# Reading a minibinder's interface with the acetolactate synthase small subunit

Target, the acetolactate synthase small subunit from Spirochaetia (possibly one domain of it): MKHILKILVNNHPGVMSHVSGLFTRRSYNIDSIAVGVTVNPEISSMVIVVKGDEATVDQVKRQLLKLPDVLEVEDLAYHDCVSRELVLLVVKLTETTRTEILSVCEVFEAKIADLTHSSLTIEYSGNSRKVNAIVEIMSKYGIEEIVRTGQIAIRYRSVGS

Starting binder, 72 residues: GRRRGPIRRAKLSKRLSDDGYSLDQSVIVEDADGNRRSSSEHLDLTDDPAAEILAAIRRFLALRDEAIAAQQ

Predicted starting complex, target first:
Amino acid sequence: MKHILKILVNNHPGVMSHVSGLFTRRSYNIDSIAVGVTVNPEISSMVIVVKGDEATVDQVKRQLLKLPDVLEVEDLAYHDCVSRELVLLVVKLTETTRTEILSVCEVFEAKIADLTHSSLTIEYSGNSRKVNAIVEIMSKYGIEEIVRTGQIAIRYRSVGS
Amino acid sequence: GRRRGPIRRAKLSKRLSDDGYSLDQSVIVEDADGNRRSSSEHLDLTDDPAAEILAAIRRFLALRDEAIAAQQ
């Protein structure tokens, strides 16, 4: 089971090292880490996707809270969230695949960032299901390069009204 | 009628839902006289959305290719 942890940290030079070191030392299974500053430039948010059972994730949360620069830890797996990942893909183009690849881009509403005779560079942002789907489809044509941010997420603010 | 004008344009309208659980596709074909024909599909996506989406795209591309060939 995947858990999405949202972590608020003090924006100090060593904080990434401390957080990643905790995960490395304890061999936690991390799918992704995404980091960015908040509206407060002294505070960053980290979104960490972890594979594990509830006991393992609970241990991760407790260990994170022991770090002096960690201010908050929230497990978003139990909440309705807006989640997104940005991916940049370089997909191989041929004359026989061009139309089909462009149709995939239209279905997903992916943006074309660059085009050559033999390649298409695509920008796509979506939830995990949609990102995984477009990456899987494009892999059939040949992905020359892929860069992914990892998932970020935030709770819905709407409360049933 | 007994003869359709040459295809002037074909427009494919596609929408994957925000959550990724449904796909709506349509094709609108317009001949030189401004007559329009449409075909559409709504698909509820299940366990393998990548394969289902690609299959749907291929069906609509085949429909477009058939429409283009028919004007010749």
């Amino acid at each position: 089971m995947k858990h999405i942890l949202k972590i608020l940290v003090n924006n100090h030079p060593g904080v990434m090292s401390h957080v990643s070191g905790l995960f490395t030392r304890r061999s936690y299974n991390i799918d992704s880490i995404a980091v960015g500053v908040t509206v407060n430039p002294e505070i960053s948010s980290m979104v960490i996707v972890v594979k594990g059972d509830e006991a393992t994730v609970d241990q991760v949360k407790r260990q994170l809270l022991k770090l002096p620069d960690v201010l908050e830890v929230e497990d978003l797996a139990y909440h309705d969230c807006v989640s997104r990942e940005l991916v940049l893909l370089v997909v191989k183009l041929t004359e026989t695949t061009r139309t089909e690849i462009l149709s995939v881009c239209e279905v997903f509403e992916a943006k074309i960032a660059d085009l050559t005779h033999s390649s298409l560079t695509i920008e796509y942002s979506g939830n995990s299901r949609k990102v995984n789907a477009i990456v899987e489809i494009m892999s059939k044509y040949g992905i020359e390069e892929i860069v992914r941010t990892g998932q970020i997420a935030i709770r819905y603010r709407s409360v049933g009204s | 009628g007994r003869r359709r004008g040459p295809i002037r344009r074909a427009k494919l309208s596609k929408r994957l839902s925000d959550d990724g659980y449904s796909l709506d596709q349509s094709v609108i074909v317009e001949d030189a006289d401004g007559n329009r024909r449409s075909s559409s599909e709504h698909l509820d996506l299940t366990d393998d959305p990548a394969a289902e989406i690609l299959a749907a795209i291929r069906r609509f591309l085949a429909l477009r290719d058939e429409a283009i060939a028919a004007q010749q």

The site is mostly helical. One target stretch runs from Thr99 to Phe108 and another from Arg129 to Tyr141, with Asn127 in a nearby loop. The binder meets it with a strand, loops and a helix.

All structures and effects on binding described here come from computation, not experiment. Mutations are always in the binder, and each mutant is built from and compared with the best design so far, initially the starting sequence.

## The loops and the nearby helix

Problem: What happens on changing tyrosine 21 to glutamate and leucine 45 to tyrosine, both in loops, along with proline 49 to serine in the helix?

Solution: The mutant scores far below the starting design. Tyr21 and Pro49 originally rest against target Arg129, which Leu45 only grazes. Glutamate and serine offer less nonpolar surface, which may matter, but the mutant cannot be placed reliably, so its contacts are unknown.

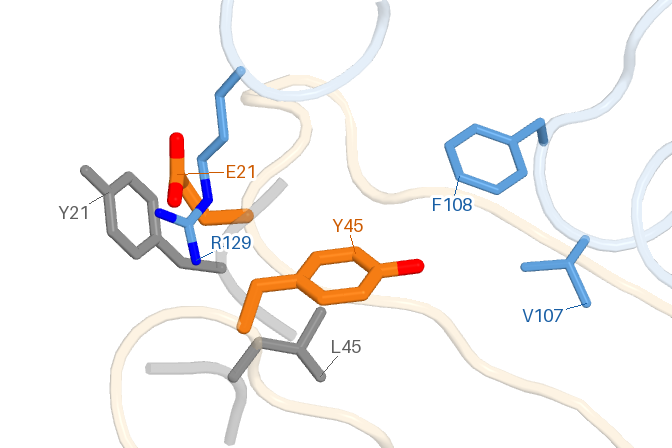
Leucine 45 to tyrosine and tyrosine 21 to glutamate, overlaid on the earlier pose near target Val107, Phe108 and Arg129, with old side chains gray, new ones orange and target residues blue. Throughout, dashed lines are the polar contacts of just the one model drawn; the description keeps to bonds found in a majority of the models.

Problem: How does loop aspartate 18 to glutamine fare alongside proline 49 to tryptophan?

Solution: The predicted loss is large, and the binding position becomes uncertain. Glutamine lacks the charge behind Asp18's salt bridge to target Arg84, while tryptophan may be too bulky for Pro49's place beside target Arg129. Either could be responsible.

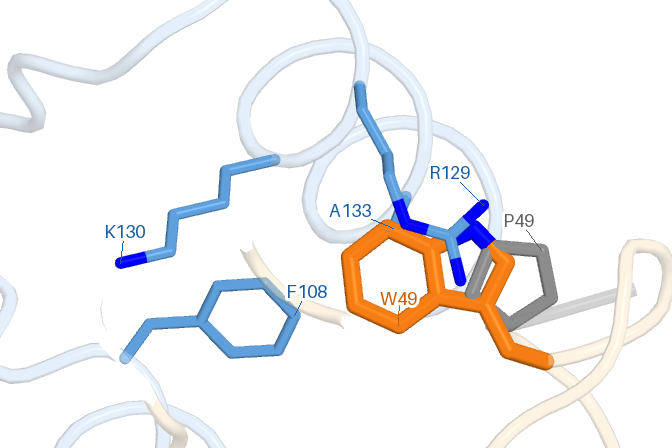
Proline 49 to tryptophan, with target Phe108, Arg129, Lys130 and Ala133.

Problem: What follows from proline 49 to asparagine and isoleucine 53 to asparagine, both in the helix?

Solution: The pair is predicted to be severely damaging, and no dependable arrangement emerges. Pro49 lies against target Arg129, and Ile53 against target Phe108 and Ile137. Polar amides plausibly make poor substitutes, especially facing those hydrophobic side chains.

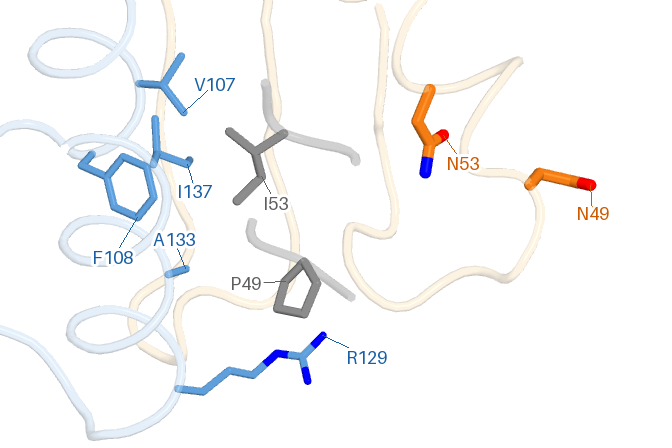
Isoleucine 53 to asparagine and proline 49 to asparagine, overlaid on the earlier pose near target Phe108, Arg129 and Ile137.

Problem: What is the effect of the loop mutations aspartate 19 to glutamate and leucine 45 to valine?

Solution: The mutant comes out far behind in the prediction. Residue 19's backbone hydrogen bond moves from target Asn127 to Arg129, and Val45 loses leucine's faint contact with Arg129. Binder Tyr21 gains target Lys130, but binder Lys14 loses its bonds to target Ser103 and Glu106, and binder Leu16 leaves target Val107. These conservative mutations appear to shift the wider interface.

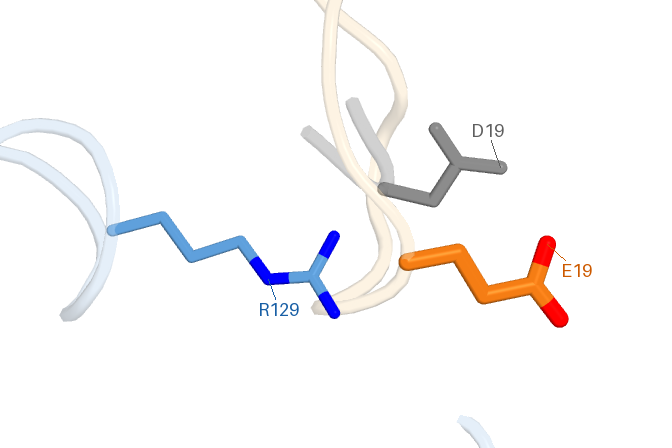
Aspartate 19 to glutamate beside target Arg129, with the old binder overlaid on the new pose.

Problem: How do aspartate 18 to tryptophan and leucine 45 to tyrosine affect the design?

Solution: This mutant scores below the starting design. Trp18 trades the salt bridge with target Arg84 for contact with Lys130, and Tyr45 settles against target Arg129. Meanwhile, binder Leu16 loses target Lys130, and binder Asp19 and Gly20 lose their backbone hydrogen bonds to target Asn127 and Arg129. The new aromatic contacts apparently fail to compensate.

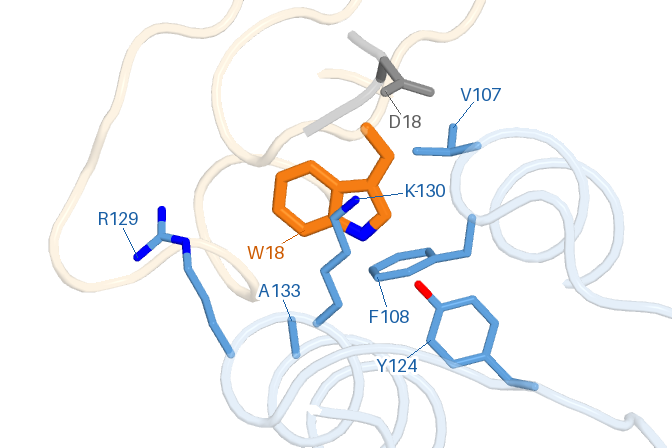
Aspartate 18 to tryptophan near target Phe108, Arg129 and Lys130, with the old binder overlaid on the new pose.

Problem: What does serine 17 to aspartate do on its own in the loop?

Solution: It brings a predicted loss. Ser17's backbone hydrogen bonds to target Lys130, whereas Asp17 makes no lasting contact. Binder Leu23 reaches target Val107, but binder Lys14 loses its salt bridge to target Glu106. A further negative charge beside binder Asp18 and Asp19 may reshape the loop.

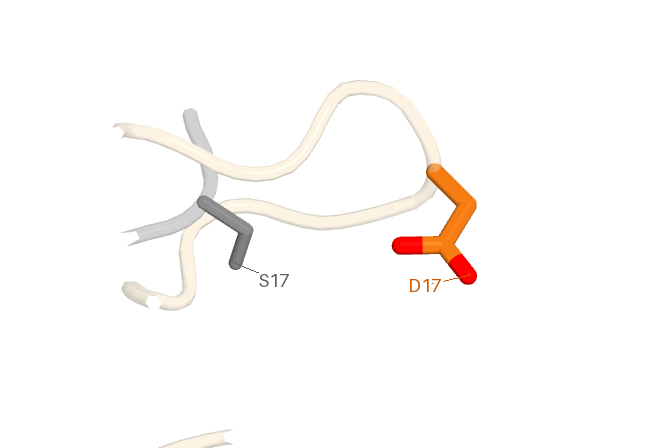
Serine 17 to aspartate, with the old binder overlaid on the new pose and no target residue near enough to draw.

## The helix and its neighbors

Problem: What results from leucine 12 to isoleucine in the first strand, with proline 49 to methionine and glutamine 71 to alanine in the helix?

Solution: The mutant comes out ahead in the prediction, and all three mutations are carried forward. Met49 keeps proline's contact with target Arg129 and also reaches Ala133. Ile12 gives up a marginal contact with target Glu106, and residue 71 stays off the interface. Binder Lys14 loses its hydrogen bond to target Ser103, and binder Leu54 leaves target Ile137. Methionine's flexible, nonpolar reach is a plausible source of the gain, though it is not tested alone.

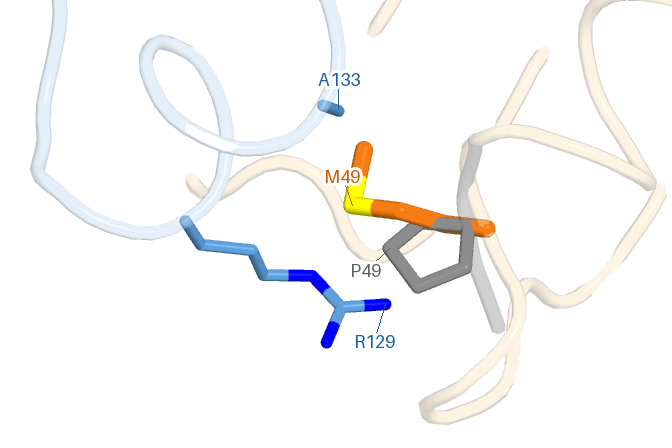
Proline 49 to methionine, with target Arg129 and Ala133.

Problem: What happens when methionine 49 to arginine is the only mutation?

Solution: It is predicted to be damaging. Arg49 still touches target Arg129 and Ala133, but brings positive charge close to Arg129. That arginine loses hydrogen bonds to the backbones of binder Gly20 and Thr46, bonding instead to Asp19's backbone and Tyr21. Charge repulsion is the likely cause.

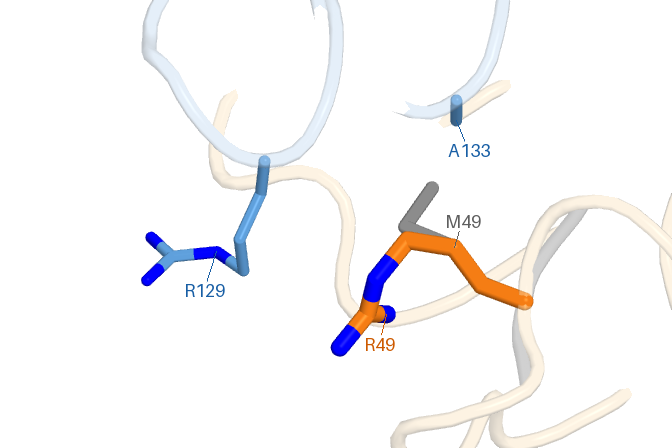
Methionine 49 to arginine, with target Arg129 and Ala133.

Problem: How do aspartate 19 to threonine and tyrosine 21 to aspartate fare in the loop?

Solution: They score below the best design so far. Thr19 preserves the backbone hydrogen bond to target Asn127, and binder Lys14 regains its bond to target Ser103. Asp21, however, only brushes target Arg129. Although opposite in charge to arginine, short aspartate seems unable to replace tyrosine's broad ring.

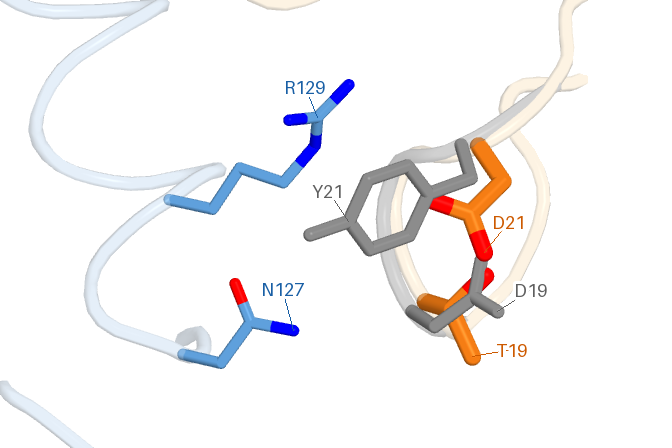
Aspartate 19 to threonine and tyrosine 21 to aspartate, with target Asn127 and Arg129.

## The strands and their surroundings

Problem: What is the effect of leucine 16 to tyrosine in the first strand?

Solution: A large predicted loss follows, and the binder has no reliable placement. Leu16 nestles against target Val107, Phe108 and Lys130. Tyrosine's hydroxyl may fit poorly in this largely nonpolar spot, where it could be buried without a partner.

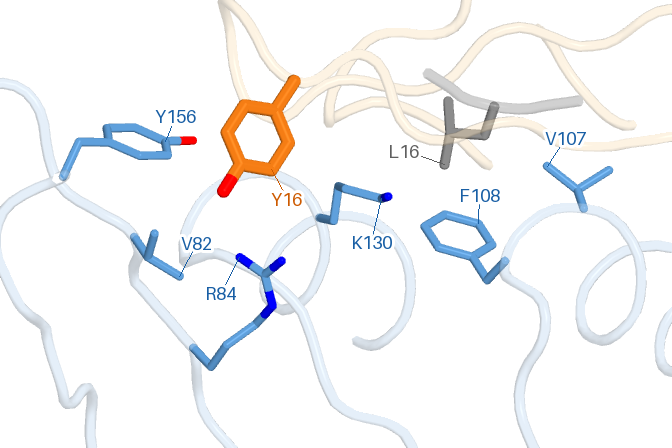
Leucine 16 to tyrosine, overlaid on the earlier pose near target Val107, Phe108 and Lys130.

Problem: How does valine 27 to leucine, in the second strand, compare?

Solution: It is predicted to be advantageous and joins the best design so far. Neither side chain holds a contact with the target, so the interface does not explain the gain. Better packing within the binder is one possibility.

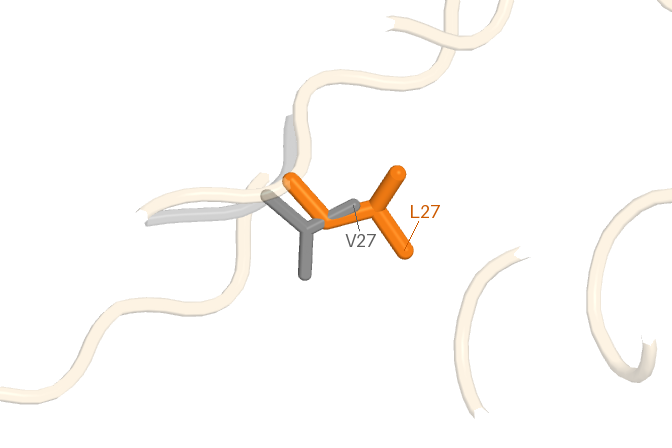
Valine 27 to leucine, with no target residue near enough to draw.

Problem: What comes of lysine 14 to tyrosine in the first strand and glutamine 25 to valine in the second?

Solution: The mutant scores above the best design so far, and both mutations are kept. Lys14 touches target Ser103 and Val107 and forms a salt bridge with Glu106; Tyr14 lies across all of these without the bridge. Binder Met49 gains target Lys130 and binder Ile53 gains target Val107, while binder Leu23 and Ala50 leave target Val107 and Ala133, respectively. The ring may cover this surface better. Residue 25 never engages the target, but valine suits strands and could also contribute.

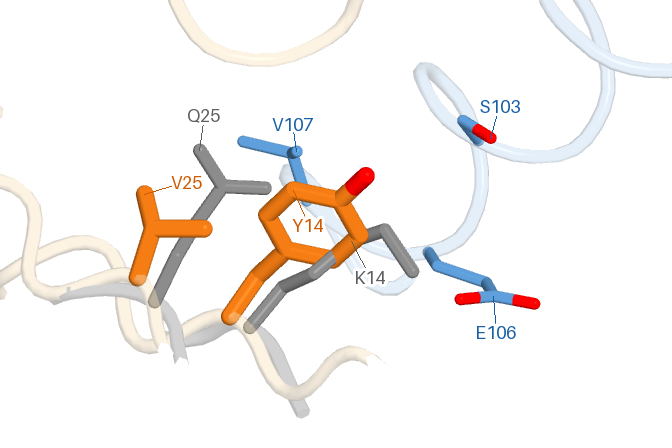
Lysine 14 to tyrosine and glutamine 25 to valine, with target Ser103, Glu106 and Val107.

Problem: What happens with glycine 5 to arginine and tyrosine 21 to arginine in the loops, plus isoleucine 53 to phenylalanine in the helix?

Solution: The prediction puts this mutant far behind. Residue 5 remains off the interface, and Phe53 keeps isoleucine's contacts with target Val107, Phe108 and Ile137. Arg21 still touches target Arg129, now pairing like charges. Binder Asp47 gains a salt bridge to that arginine, but binder Asp48 nears the similarly negative target Glu136, and binder Asp19 loses its backbone bond to target Asn127. Repulsion may contribute, as may crowding by phenylalanine.

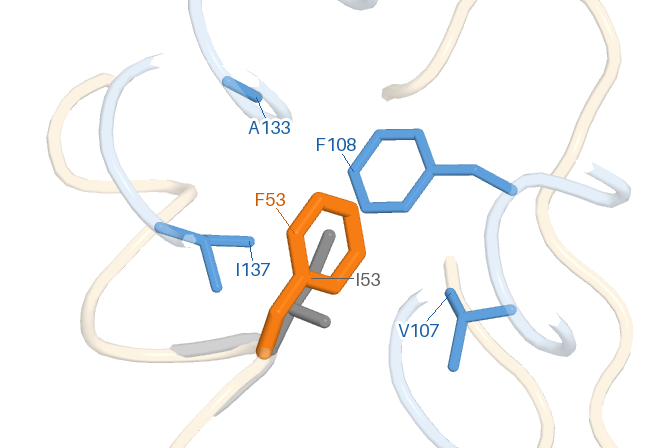
Isoleucine 53 to phenylalanine, with target Val107, Phe108, Ala133 and Ile137.

Problem: How does tyrosine 14 to phenylalanine fare with arginine 64 to asparagine in the helix?

Solution: The pair is predicted to be highly damaging, leaving the binder's position unresolved. Tyr14 covers target Ser103, Glu106 and Val107, while Arg64 only skims target Thr99. The lost hydroxyl could matter, but asparagine also tends to weaken helices, and the effects cannot be separated.

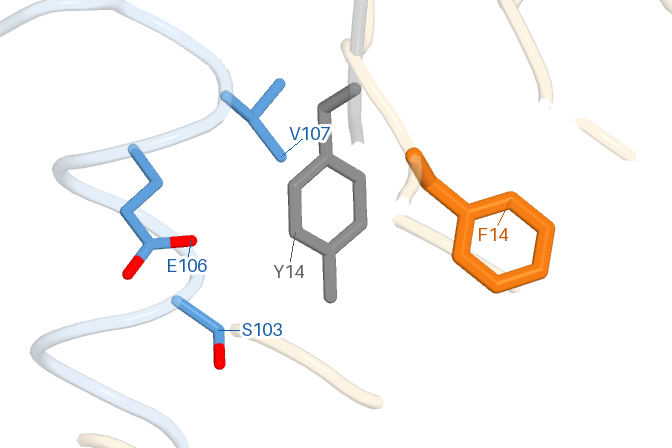
Tyrosine 14 to phenylalanine, overlaid on the earlier pose near target Ser103, Glu106 and Val107.

Problem: What does leucine 16 to phenylalanine do?

Solution: It is predicted to be tolerated, scoring about level with the best design so far, and Leu16 stays. Phe16 retains target Val107, Phe108 and Lys130, although binder Asp18's backbone bond to Lys130 and binder Met49's contact with it disappear. Since a ring fits here, tyrosine's earlier loss probably stems from its hydroxyl.

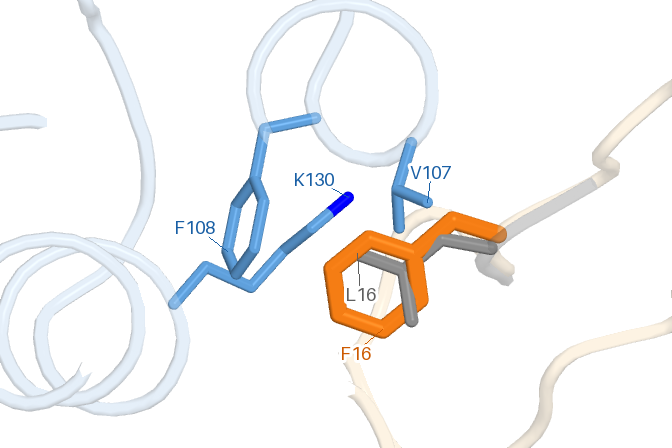
Leucine 16 to phenylalanine, with target Val107, Phe108 and Lys130.

Problem: What results from tyrosine 14 to leucine with tyrosine 21 to arginine?

Solution: The mutant scores far below the best design so far. Leu14 keeps target Val107 but misses Ser103 and Glu106, and Arg21 again sets positive charge against target Arg129. Binder Asp19 and Leu45 lose backbone bonds to target Asn127 and Arg129, and binder Met49 loses target Lys130, though binder Leu23 gains target Val107. Reduced coverage and repulsion probably both play a part.

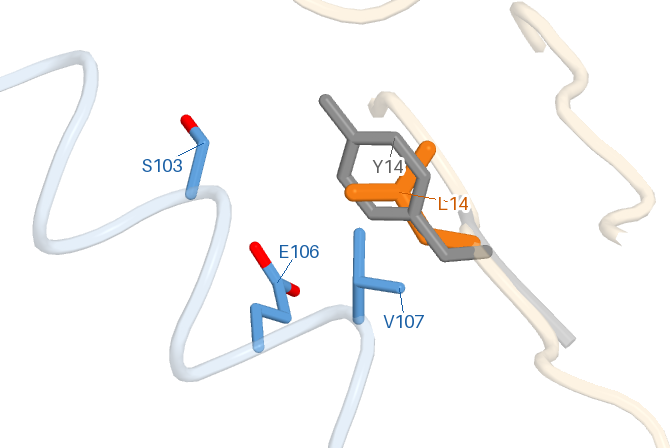
Tyrosine 14 to leucine, with target Ser103, Glu106 and Val107.

Problem: What is the effect of tyrosine 14 to glutamine with loop glycine 20 to aspartate?

Solution: The predicted loss is large. Of tyrosine's partners, Gln14 retains only target Val107, and Asp20 loses glycine's backbone hydrogen bond to target Arg129. Binder Tyr21 gains target Asn127 and Lys130, while binder Asp19 loses Asn127 and binder Ile53 loses target Val107. The loop may depend on a backbone shape that glycine adopts easily, though neither mutation is isolated.

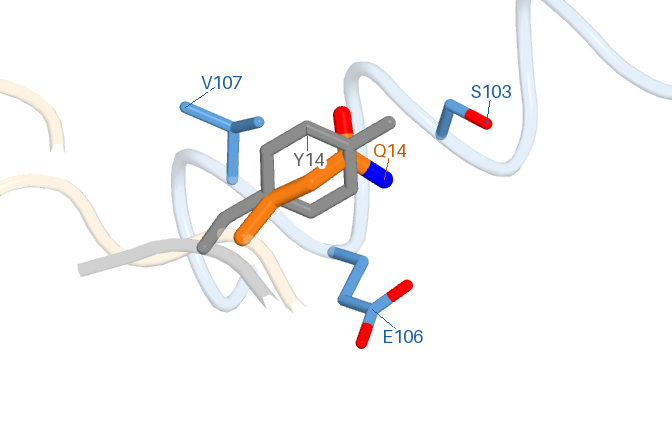
Tyrosine 14 to glutamine, with target Ser103, Glu106 and Val107.

## The whole interface

The best design overall carries Ile12, Tyr14, Val25, Leu27, Met49 and Ala71. It scores far above the start, with a confidently predicted interface.

Final sequence: GRRRGPIRRAKISYRLSDDGYSLDVSLIVEDADGNRRSSSEHLDLTDDMAAEILAAIRRFLALRDEAIAAAQ

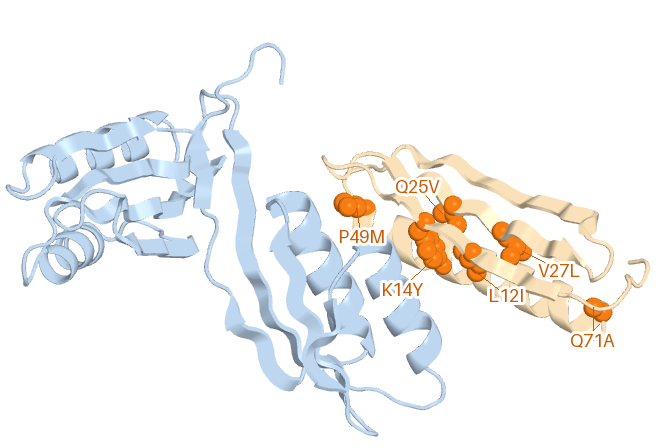
The final complex, with the target pale blue, the binder pale orange and side chains that differ from the start as orange spheres.

The predictions favor nonpolar coverage of target Val107, Phe108 and Ile137, with leucine or phenylalanine at binder position 16 and isoleucine at 53. They also favor tyrosine at 14 across target Ser103, Glu106 and Val107, although it is only tested in combination. Binder Ala50, Leu54, Ile57 and Leu61 extend the helix's contact, and Arg58 forms a salt bridge with target Glu100; none of these is varied.

Around target Asn127, Arg129 and Lys130, the favored design supplies backbone hydrogen bonds from binder residues 17 to 20, 45 and 46, flanked by uncharged Tyr21 and Met49. The predictions argue against positive charge beside target Arg129, tyrosine at binder position 16 and aspartate at 17, and more tentatively against replacing Gly20 or putting short polar side chains at 21 and 53.